# Reworking a nanobody's interface with ClpS

The surface that this nanobody covers on ClpS, the ATP-dependent Clp protease adapter protein from an unclassified Rhizobium, is formed by two helices and a short loop. It mixes methionine, alanine and phenylalanine side chains with charged ones.

Target sequence: MSDNDIALKPKARSKPKLDRPKLYKVILVNDDFTPREFVIMVLKAVFRMSEETGYRVMLTAHKLGTSVVVVCAKDIAETKAKEAVDFGKEAGFPLMFVTEPEE

Starting nanobody: QVQLVESGGGSVQAGGSLRLSCAASGNTSFINVAGWFRQAPGKEREGVAALNVFSGRTYYADSVKGRFTVSLDNAKNTVYLQMNSLKPEDTALYYCAASLGLLSRFLTDLGTIDYWGQGTQVTVSA

Co-folded model of the target and the binder:
């Protein structure tokens, strides 16, 4: 004798959904001093891009001033952006990644 | 894929010099850090010297500062370790290594190393 109690938790009034995670963009900011191969290396190392995808992201930033690299949870976006900037700092290049909310 | 092949090892008397070479082949355009490790019998592998491939910044273990120099020849895709004033305690198997990671972690965190060479023996007699 199985009890198919699919019913039903009573439908309690749920609280409004207040805790949906907001997503954040990580954005590569163009500069004229960081070598192309270095930018692609960082995109591969930190963001797991292929060389081809990294090249396209780098070229987009060059043409448009910025390029969206990834969209993810805030804490991950900030961590990855800082990690990527640290590669530039250590090498002495002005490489910049920033985060902003995705609406 | 990257392949690293060391050469230049051998035997020398204390006070002598040797120059190790590490030829890299394959897709090396995105290697950030290259350098050298060594392992003496009965000891753990330890970092010796490293450089950032793009900037040329270098980092050395305290035990070799002032005696060893790491350098890069981009045209040949080759990393060198010039070892001067050699001591018997420098006797070890020397490994070339490369990483996409940070220079600051290279010599102290073996888990960050992406590619290893096979090693070349250096023996320094008293």
């Amino acid at each position: 004798m199985s009890d198919n109690d699919i019913a039903l938790k009573p439908k309690a009034r749920s609280k409004p959904k207040l805790d949906r995670p907001k997503l954040y963009k990580v954005i590569l900011v163009n500069d004229d001093f960081t070598p192309r191969e270095f930018v692609i290396m960082v995109l591969k190392a930190v963001f797991r891009m292929s060389e081809e995808t990294g090249y396209r992201v780098m070229l987009t930033a060059h043409k448009l001033g910025t390029s969206v690299v990834v969209v993810c949870a805030k804490d991950i976006a900030e961590t990855k952006a800082k990690e990527a900037v640290d590669f530039g700092k250590e090498a002495g290049f002005p490489l910049m990644f920033v985060t902003e909310p995705e609406e | 894929q990257v392949q690293l092949v060391e050469s230049g090892g051998g035997s020398v008397q204390a006070g002598g010099s040797l120059r190790l070479s590490c030829a890299a082949s394959g897709n090396t355009s995105f290697i950030n850090v290259a350098g050298w490790f060594r392992q003496a019998p009965g000891k753990e592998r330890e970092g010796v010297a490293a450089l950032n491939v793009f900037s040329g910044r270098t980092y050395y273990a305290d035990s070799v500062k002032g005696r060893f120099t790491v350098s890069l020849d981009n045209a040949k895709n080759t990393v060198y370790l010039q070892m001067n004033s050699l001591k018997p305690e420098d006797t070890a198997l020397y490994y070339c290594a490369a990483s996409l990671g940070l220079l600051s972690r290279f010599l102290t965190d073996l888990g960050t190393i992406d590619y290893w060479g096979q090693g070349t023996q250096v023996t320094v007699s008293a």

Every structure here is predicted, and every effect on binding is a computational judgment of the modelled interface, not a measurement. Residues are numbered sequentially along each chain, with no antibody numbering scheme. Each design is built on the running best and compared with it, beginning with the starting nanobody.

## CDR2 and CDR1 against the two helices

The first design makes the substitution S55F in the binder's CDR2, where serine rests against target A91. The resulting binder is predicted to be far looser than the running best. No reliable pose emerges, perhaps because a phenyl ring needs more room than the serine has.

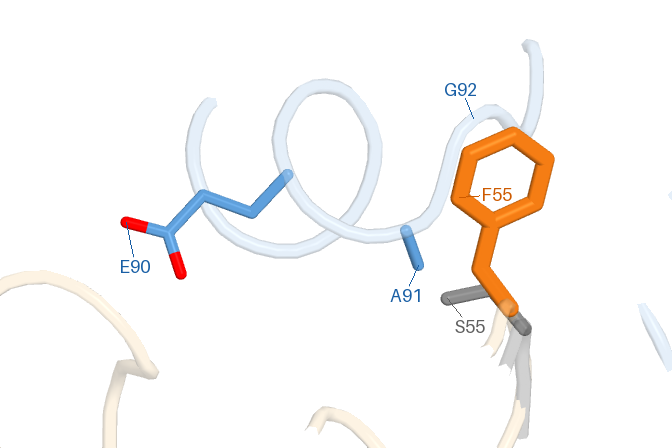
S55F near target E90, A91 and G92, with the old side chain gray, the new one orange and target residues blue. Here and below, any dashes link polar atoms that lie close in one sampled model; some don't hold up in repeat predictions, and the text doesn't count them.

N27D changes a CDR1 asparagine that only grazes target E51. This variant is expected to bind about as strongly, and the running best stands. D27 finds no lasting contact, and binder F30 leaves target I40, M41 and E51, while binder R57 gains target A91 and binder L102 gains target D86. These shifts may offset each other.

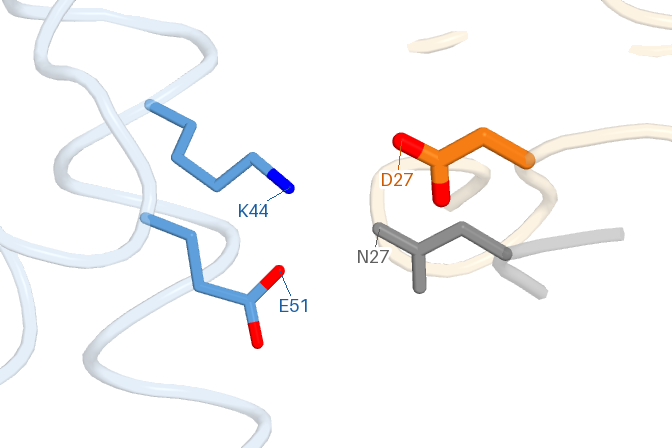
N27D with target K44 and E51.

F54V and S55M come together in CDR2. Binder F54 lies against target E37, F38, M41 and F93, and S55 against A91. From what the model says, the pair likely diminishes binding greatly. The complex has no dependable pose. Valine may underfill the ring's site or methionine may crowd its own, but the effects cannot be separated.

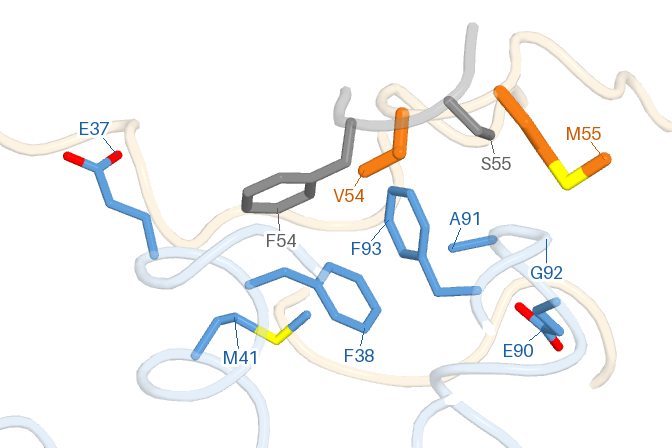
F54V and S55M with target E37, F38, M41, E90, A91, G92 and F93.

The next design pairs F30Y, at a CDR1 ring touching target I40, M41 and E51, with S55E, at the serine beside A91. Relative to the running best, it seems to disfavor complex formation in the model. Its placement is uncertain. Either the added hydroxyl or a new negative charge near target E90 could be responsible.

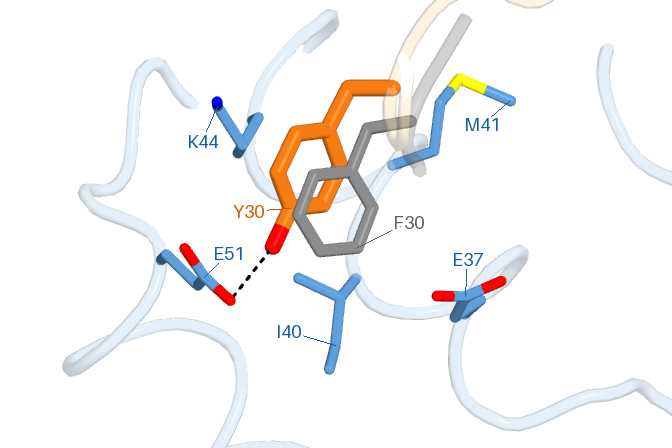
F30Y, one of the two substitutions, with target E37, I40, M41, K44 and E51.

## Around target E90 and M41

R57K in CDR2 accompanies L103W in CDR3. Binder R57 hydrogen-bonds to the backbone of target E90, and L103 bonds to E90 through its own backbone. The variant's predicted affinity falls sharply, and no trustworthy pose remains. Tryptophan keeps the backbone group but its bulk might displace the loop, though lysine's share is unknown.

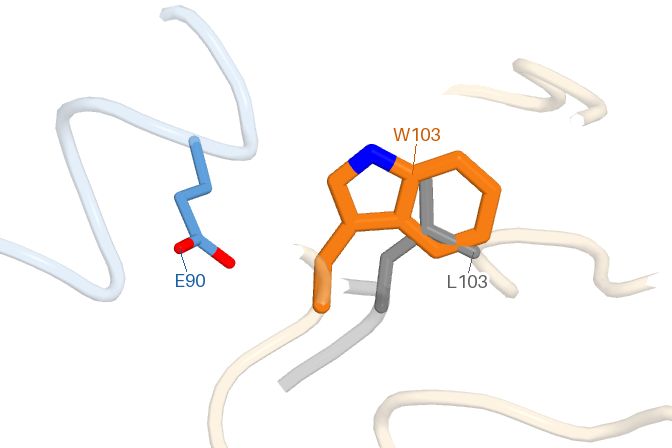
L103W, one of the two substitutions, with target E90.

N32Y replaces a CDR1 asparagine that sits against target M41. Think of it as a large predicted downgrade to binding. The model cannot place this variant with confidence. Methionine often welcomes an aromatic neighbor, but there may be too little space here.

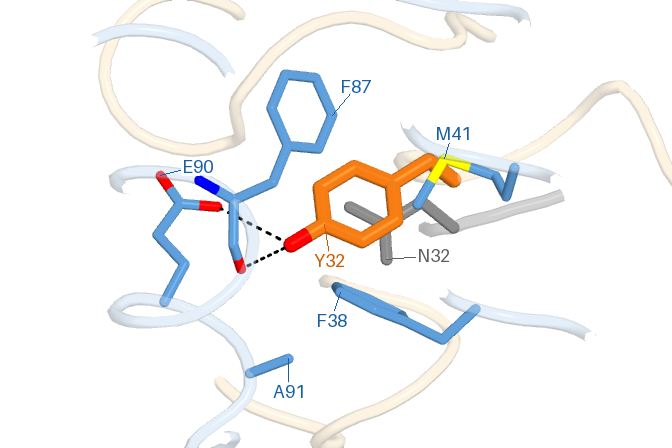
N32Y with target F38, M41, F87, E90 and A91.

N32V puts a small, branched hydrocarbon at that same contact with target M41. The result is a looser binder than the running best, as computed, again without a settled pose. Since valine is compact, size alone seems insufficient: asparagine's shape or polar amide may also matter.

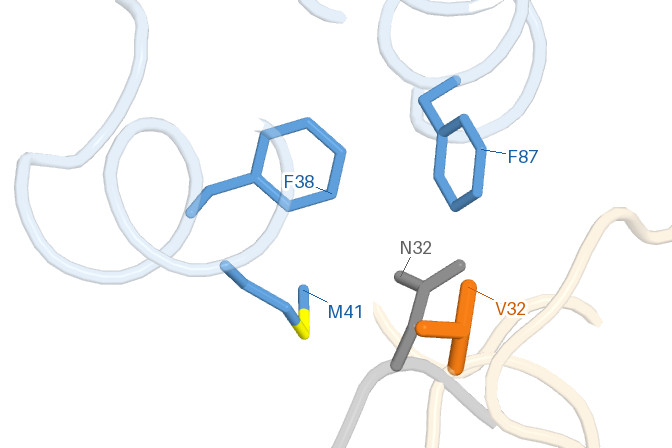
N32V with target F38, M41 and F87.

S55D is combined with L102P. The serine touches target A91, and the CDR3 leucine lies on target F87 and E90. This variant is predicted to bind far less strongly, and the model offers no firm pose. Aspartate brings charge to an acidic neighborhood, while proline constrains the backbone just before the residues that bond to E90. Either could do harm.

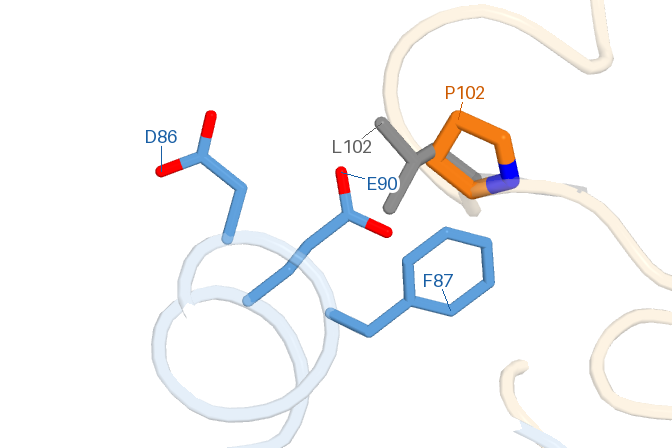
L102P, with the variant laid onto the earlier design's pose, beside target D86, F87 and E90.

Two CDR3 substitutions follow: G101S, where glycine brushes target F87, and L103W, where the backbone bonds to target E90. From what the model says, they likely weaken binding severely. No convincing pose is found. L103W is common to two poor designs, which casts suspicion on it, but losing glycine's flexibility could also distort the loop.

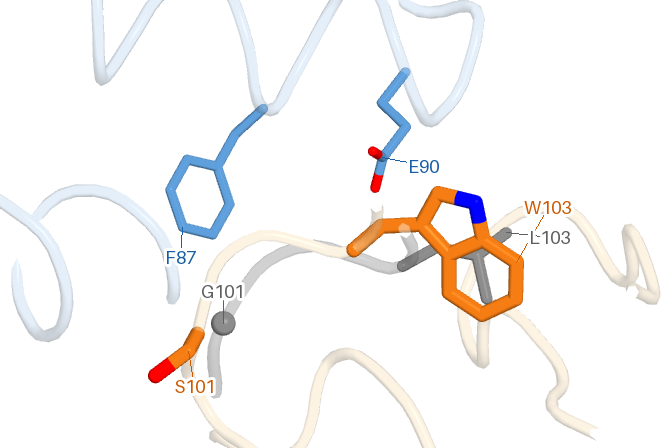
L103W and G101S, with the variant laid onto the earlier design's pose, beside target F87 and E90.

## The hydrophobic patch and its rim

R57N shortens and neutralizes the binder residue that bonds to the backbone of target E90. In the model, it seems to leave complex formation about unchanged, so it is not carried forward. N57 keeps the hydrogen bond, binder L102 gains target D86, and binder F54 loses target E37. Arginine's length and charge appear dispensable for this bond.

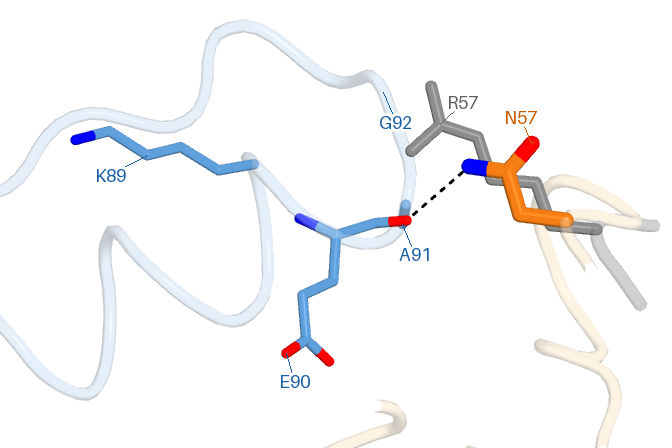
R57N with target K89, E90, A91 and G92.

F54L exchanges the binder's ring on target E37, F38, M41 and F93 for an aliphatic side chain. Computed affinity decreases, and the pose becomes doubtful. Hydrophobicity alone is apparently not enough, as a flat ring may suit the target's phenylalanines and methionine better.

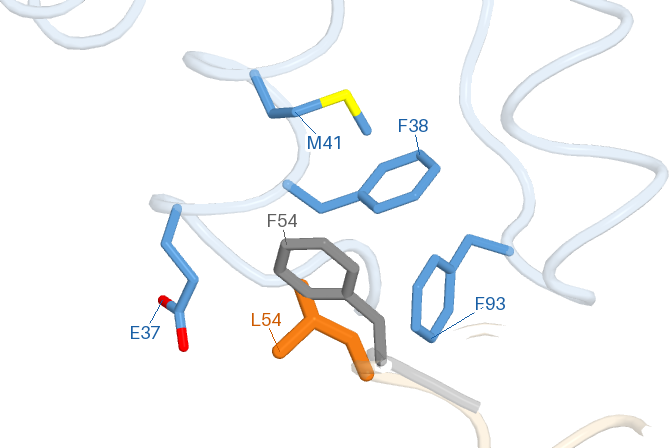
F54L with target E37, F38, M41 and F93.

R57K is now paired with L103H, again changing two binder residues that hydrogen-bond to target E90. Think of the pair as a steep downgrade to expected binding. It yields no reliable pose. Every design with a ring at binder position 103 has fared badly, although none tests that change alone.

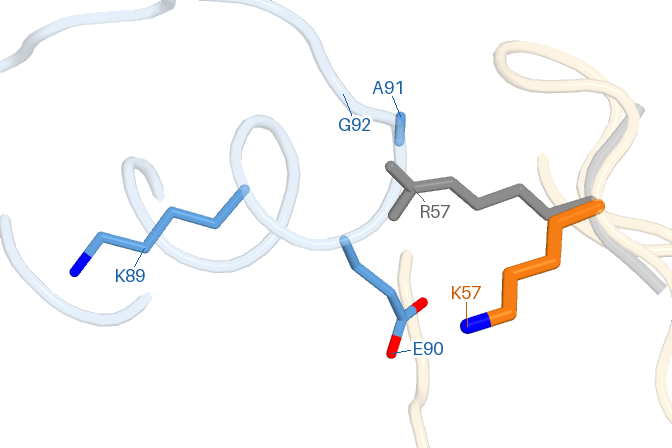
R57K, with the variant laid onto the earlier design's pose, beside target K89, E90, A91 and G92.

N32R brings a long, positive side chain to the binder's contact with target M41. It makes for a much looser predicted binder than the running best, with no clear placement. Aromatic, aliphatic and charged replacements have all lost ground, suggesting that asparagine fits a restrictive site.

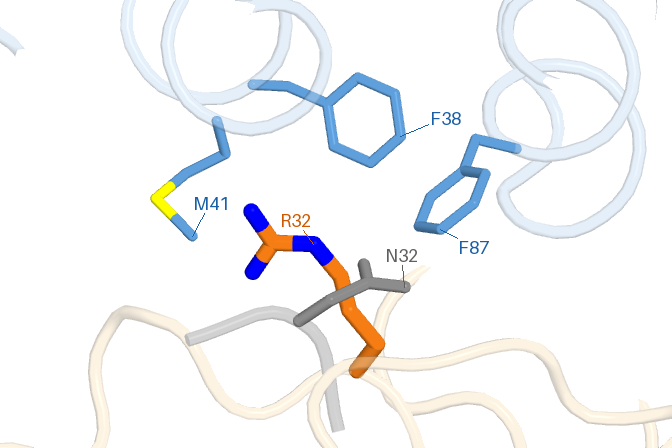
N32R with target F38, M41 and F87.

F54Y adds a hydroxyl to the binder's ring on target E37, F38, M41 and F93. This variant is predicted to bind more strongly, and it becomes the running best. Y54 keeps F38, M41 and F93 and trades E37 for A91. Binder S55 now bonds to the backbone of target E90 as R57 lets go, and binder L102 reaches target D86. Tyrosine preserves the aromatic face that leucine lacks. No hydrogen bond is seen for its hydroxyl, so the gain may come from a reseating of CDR2.

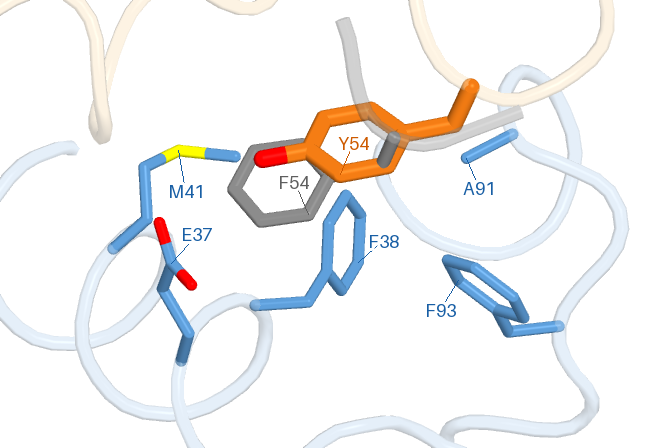
F54Y with target E37, F38, M41, A91 and F93.

## CDR2 and CDR3 along the helix from F87 to A91

With Y54 in place, N52R alters a CDR2 asparagine that leans on target A91. From what the model says, it likely diminishes binding by a wide margin. No credible pose results. Despite the nearby acidic E90, a long, charged side chain may be hard to accommodate against the target's alanine.

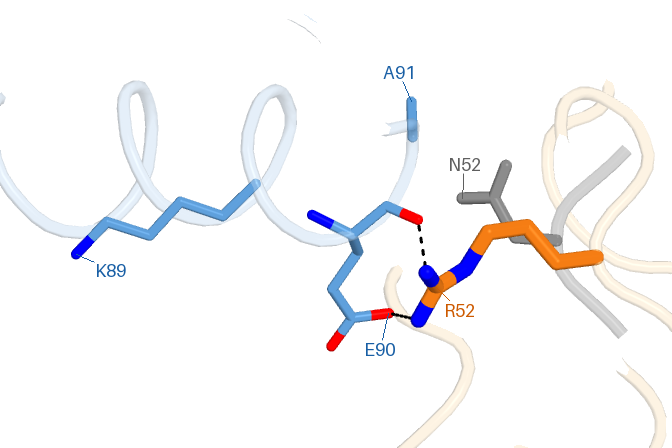
N52R with target K89, E90 and A91.

L100I changes the branching of a CDR3 leucine that, in the running best, only skims target M41, A45 and F87. It seems to strongly disfavor the modelled complex. I100 grazes F87 alone. Binder F30 loses target M41, Y54 trades A91 for E37, S55 moves its hydrogen bond from the backbone of E90 to that of A91, and R57 bonds to the backbone of K89. These shifts do not readily explain so large a loss.

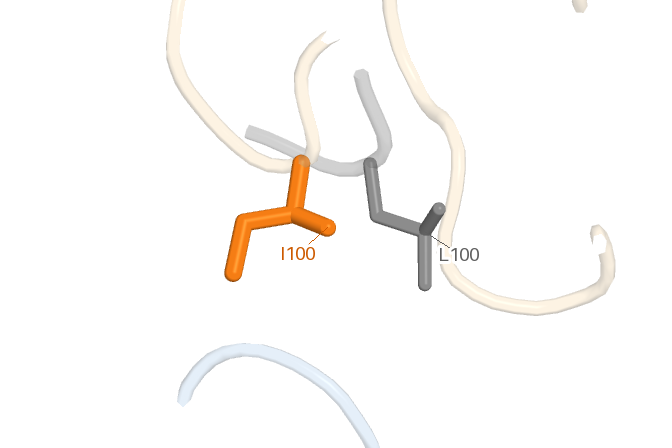
L100I, with no target residue close enough to be drawn.

N52L puts a nonpolar side chain of similar size in place of the binder's asparagine on target A91. Predicted affinity increases, making this the running best. L52 rests on both E90 and A91, plausibly covering their hydrocarbon portions without arginine's length or charge. Binder S55 gains target F93 and shifts its hydrogen bond from the backbone of E90 to that of A91, Y54 trades A91 for E37, and F30 loses M41. Much of this rearrangement also occurs with L100I, so the leucine's own packing is the likelier cause.

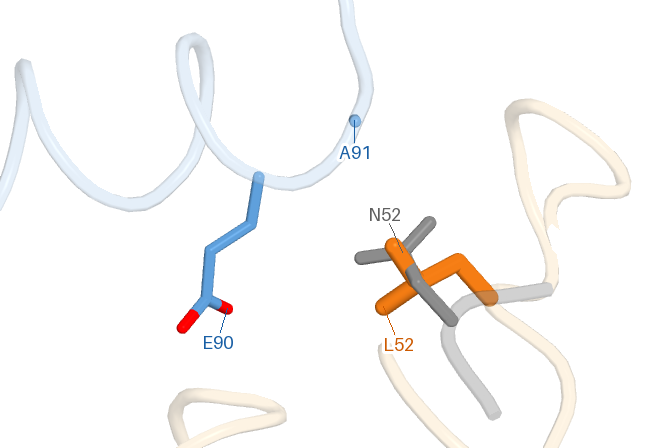
N52L with target E90 and A91.

R57K and L100S are made together on the design carrying L52 and Y54. Here binder R57 bonds to the backbone of target E90 and touches A91, while L100 lightly meets A45 and F87. Think of the pair as a predicted upgrade to binding, and it is carried forward. K57 keeps A91 but drops the hydrogen bond, and S100 makes the same faint contacts as leucine. The contacts do not explain the gain, and neither substitution can take sole credit. Lysine is evidently tolerated in this setting, which adds to the suspicion on position 103 in the earlier pairs.

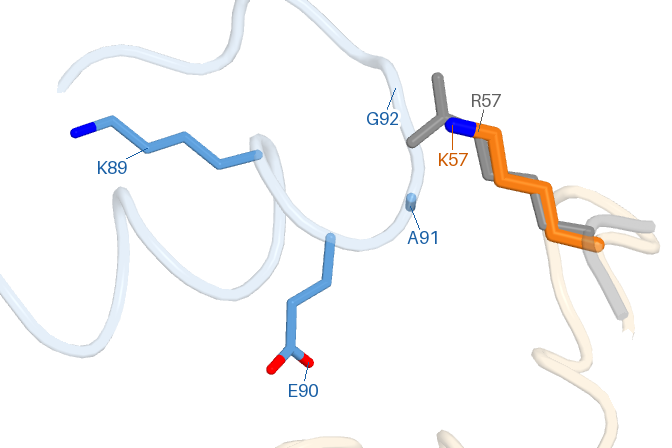
R57K, one of the two substitutions, with target K89, E90, A91 and G92.

## The interface as a whole

The best design overall carries N52L, F54Y, R57K and L100S. It is predicted to bind far better than the starting nanobody, with a confidently modelled interface.

Its sequence is: QVQLVESGGGSVQAGGSLRLSCAASGNTSFINVAGWFRQAPGKEREGVAALLVYSGKTYYADSVKGRFTVSLDNAKNTVYLQMNSLKPEDTALYYCAASSGLLSRFLTDLGTIDYWGQGTQVTVSA

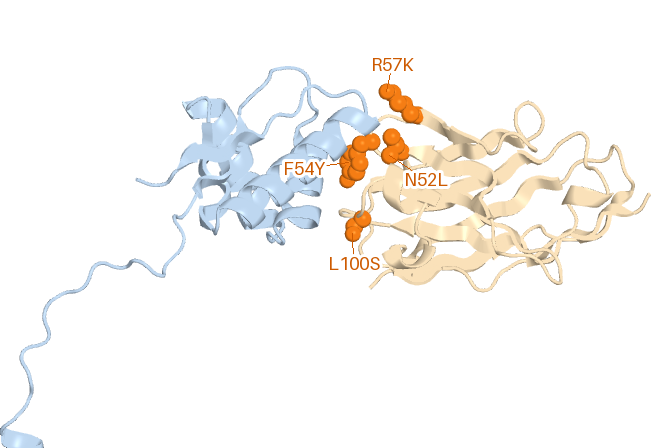
The whole complex, with the target pale blue, the binder pale orange and the side chains that differ from the start as orange spheres.

The predictions favor an aromatic ring at binder position 54, with tyrosine the best tried, lying on target E37, F38 and M41. Around it they favor a medium-sized hydrophobe at 52 against target E90, a small serine at 55 against A91 and F93, and asparagine at 32 against M41 and F87.

CDR3 supplies the other anchor. Binder L102 covers target D86, F87 and E90, while the backbones of L103 and S104 and the side chain of S104 hydrogen-bond to E90. At the edge, binder S29 bonds to target K44 and F30 rests against it. Position 57 is more permissive, accepting asparagine or, alongside S100, lysine.

The predictions argue against arginine at 52, an aliphatic side chain at 54, a bulky ring at 55, isoleucine at 100 and every tested replacement of N32. Acidic residues at 55, proline at 102 and rings at 103 also call for caution, though they were tried only in pairs.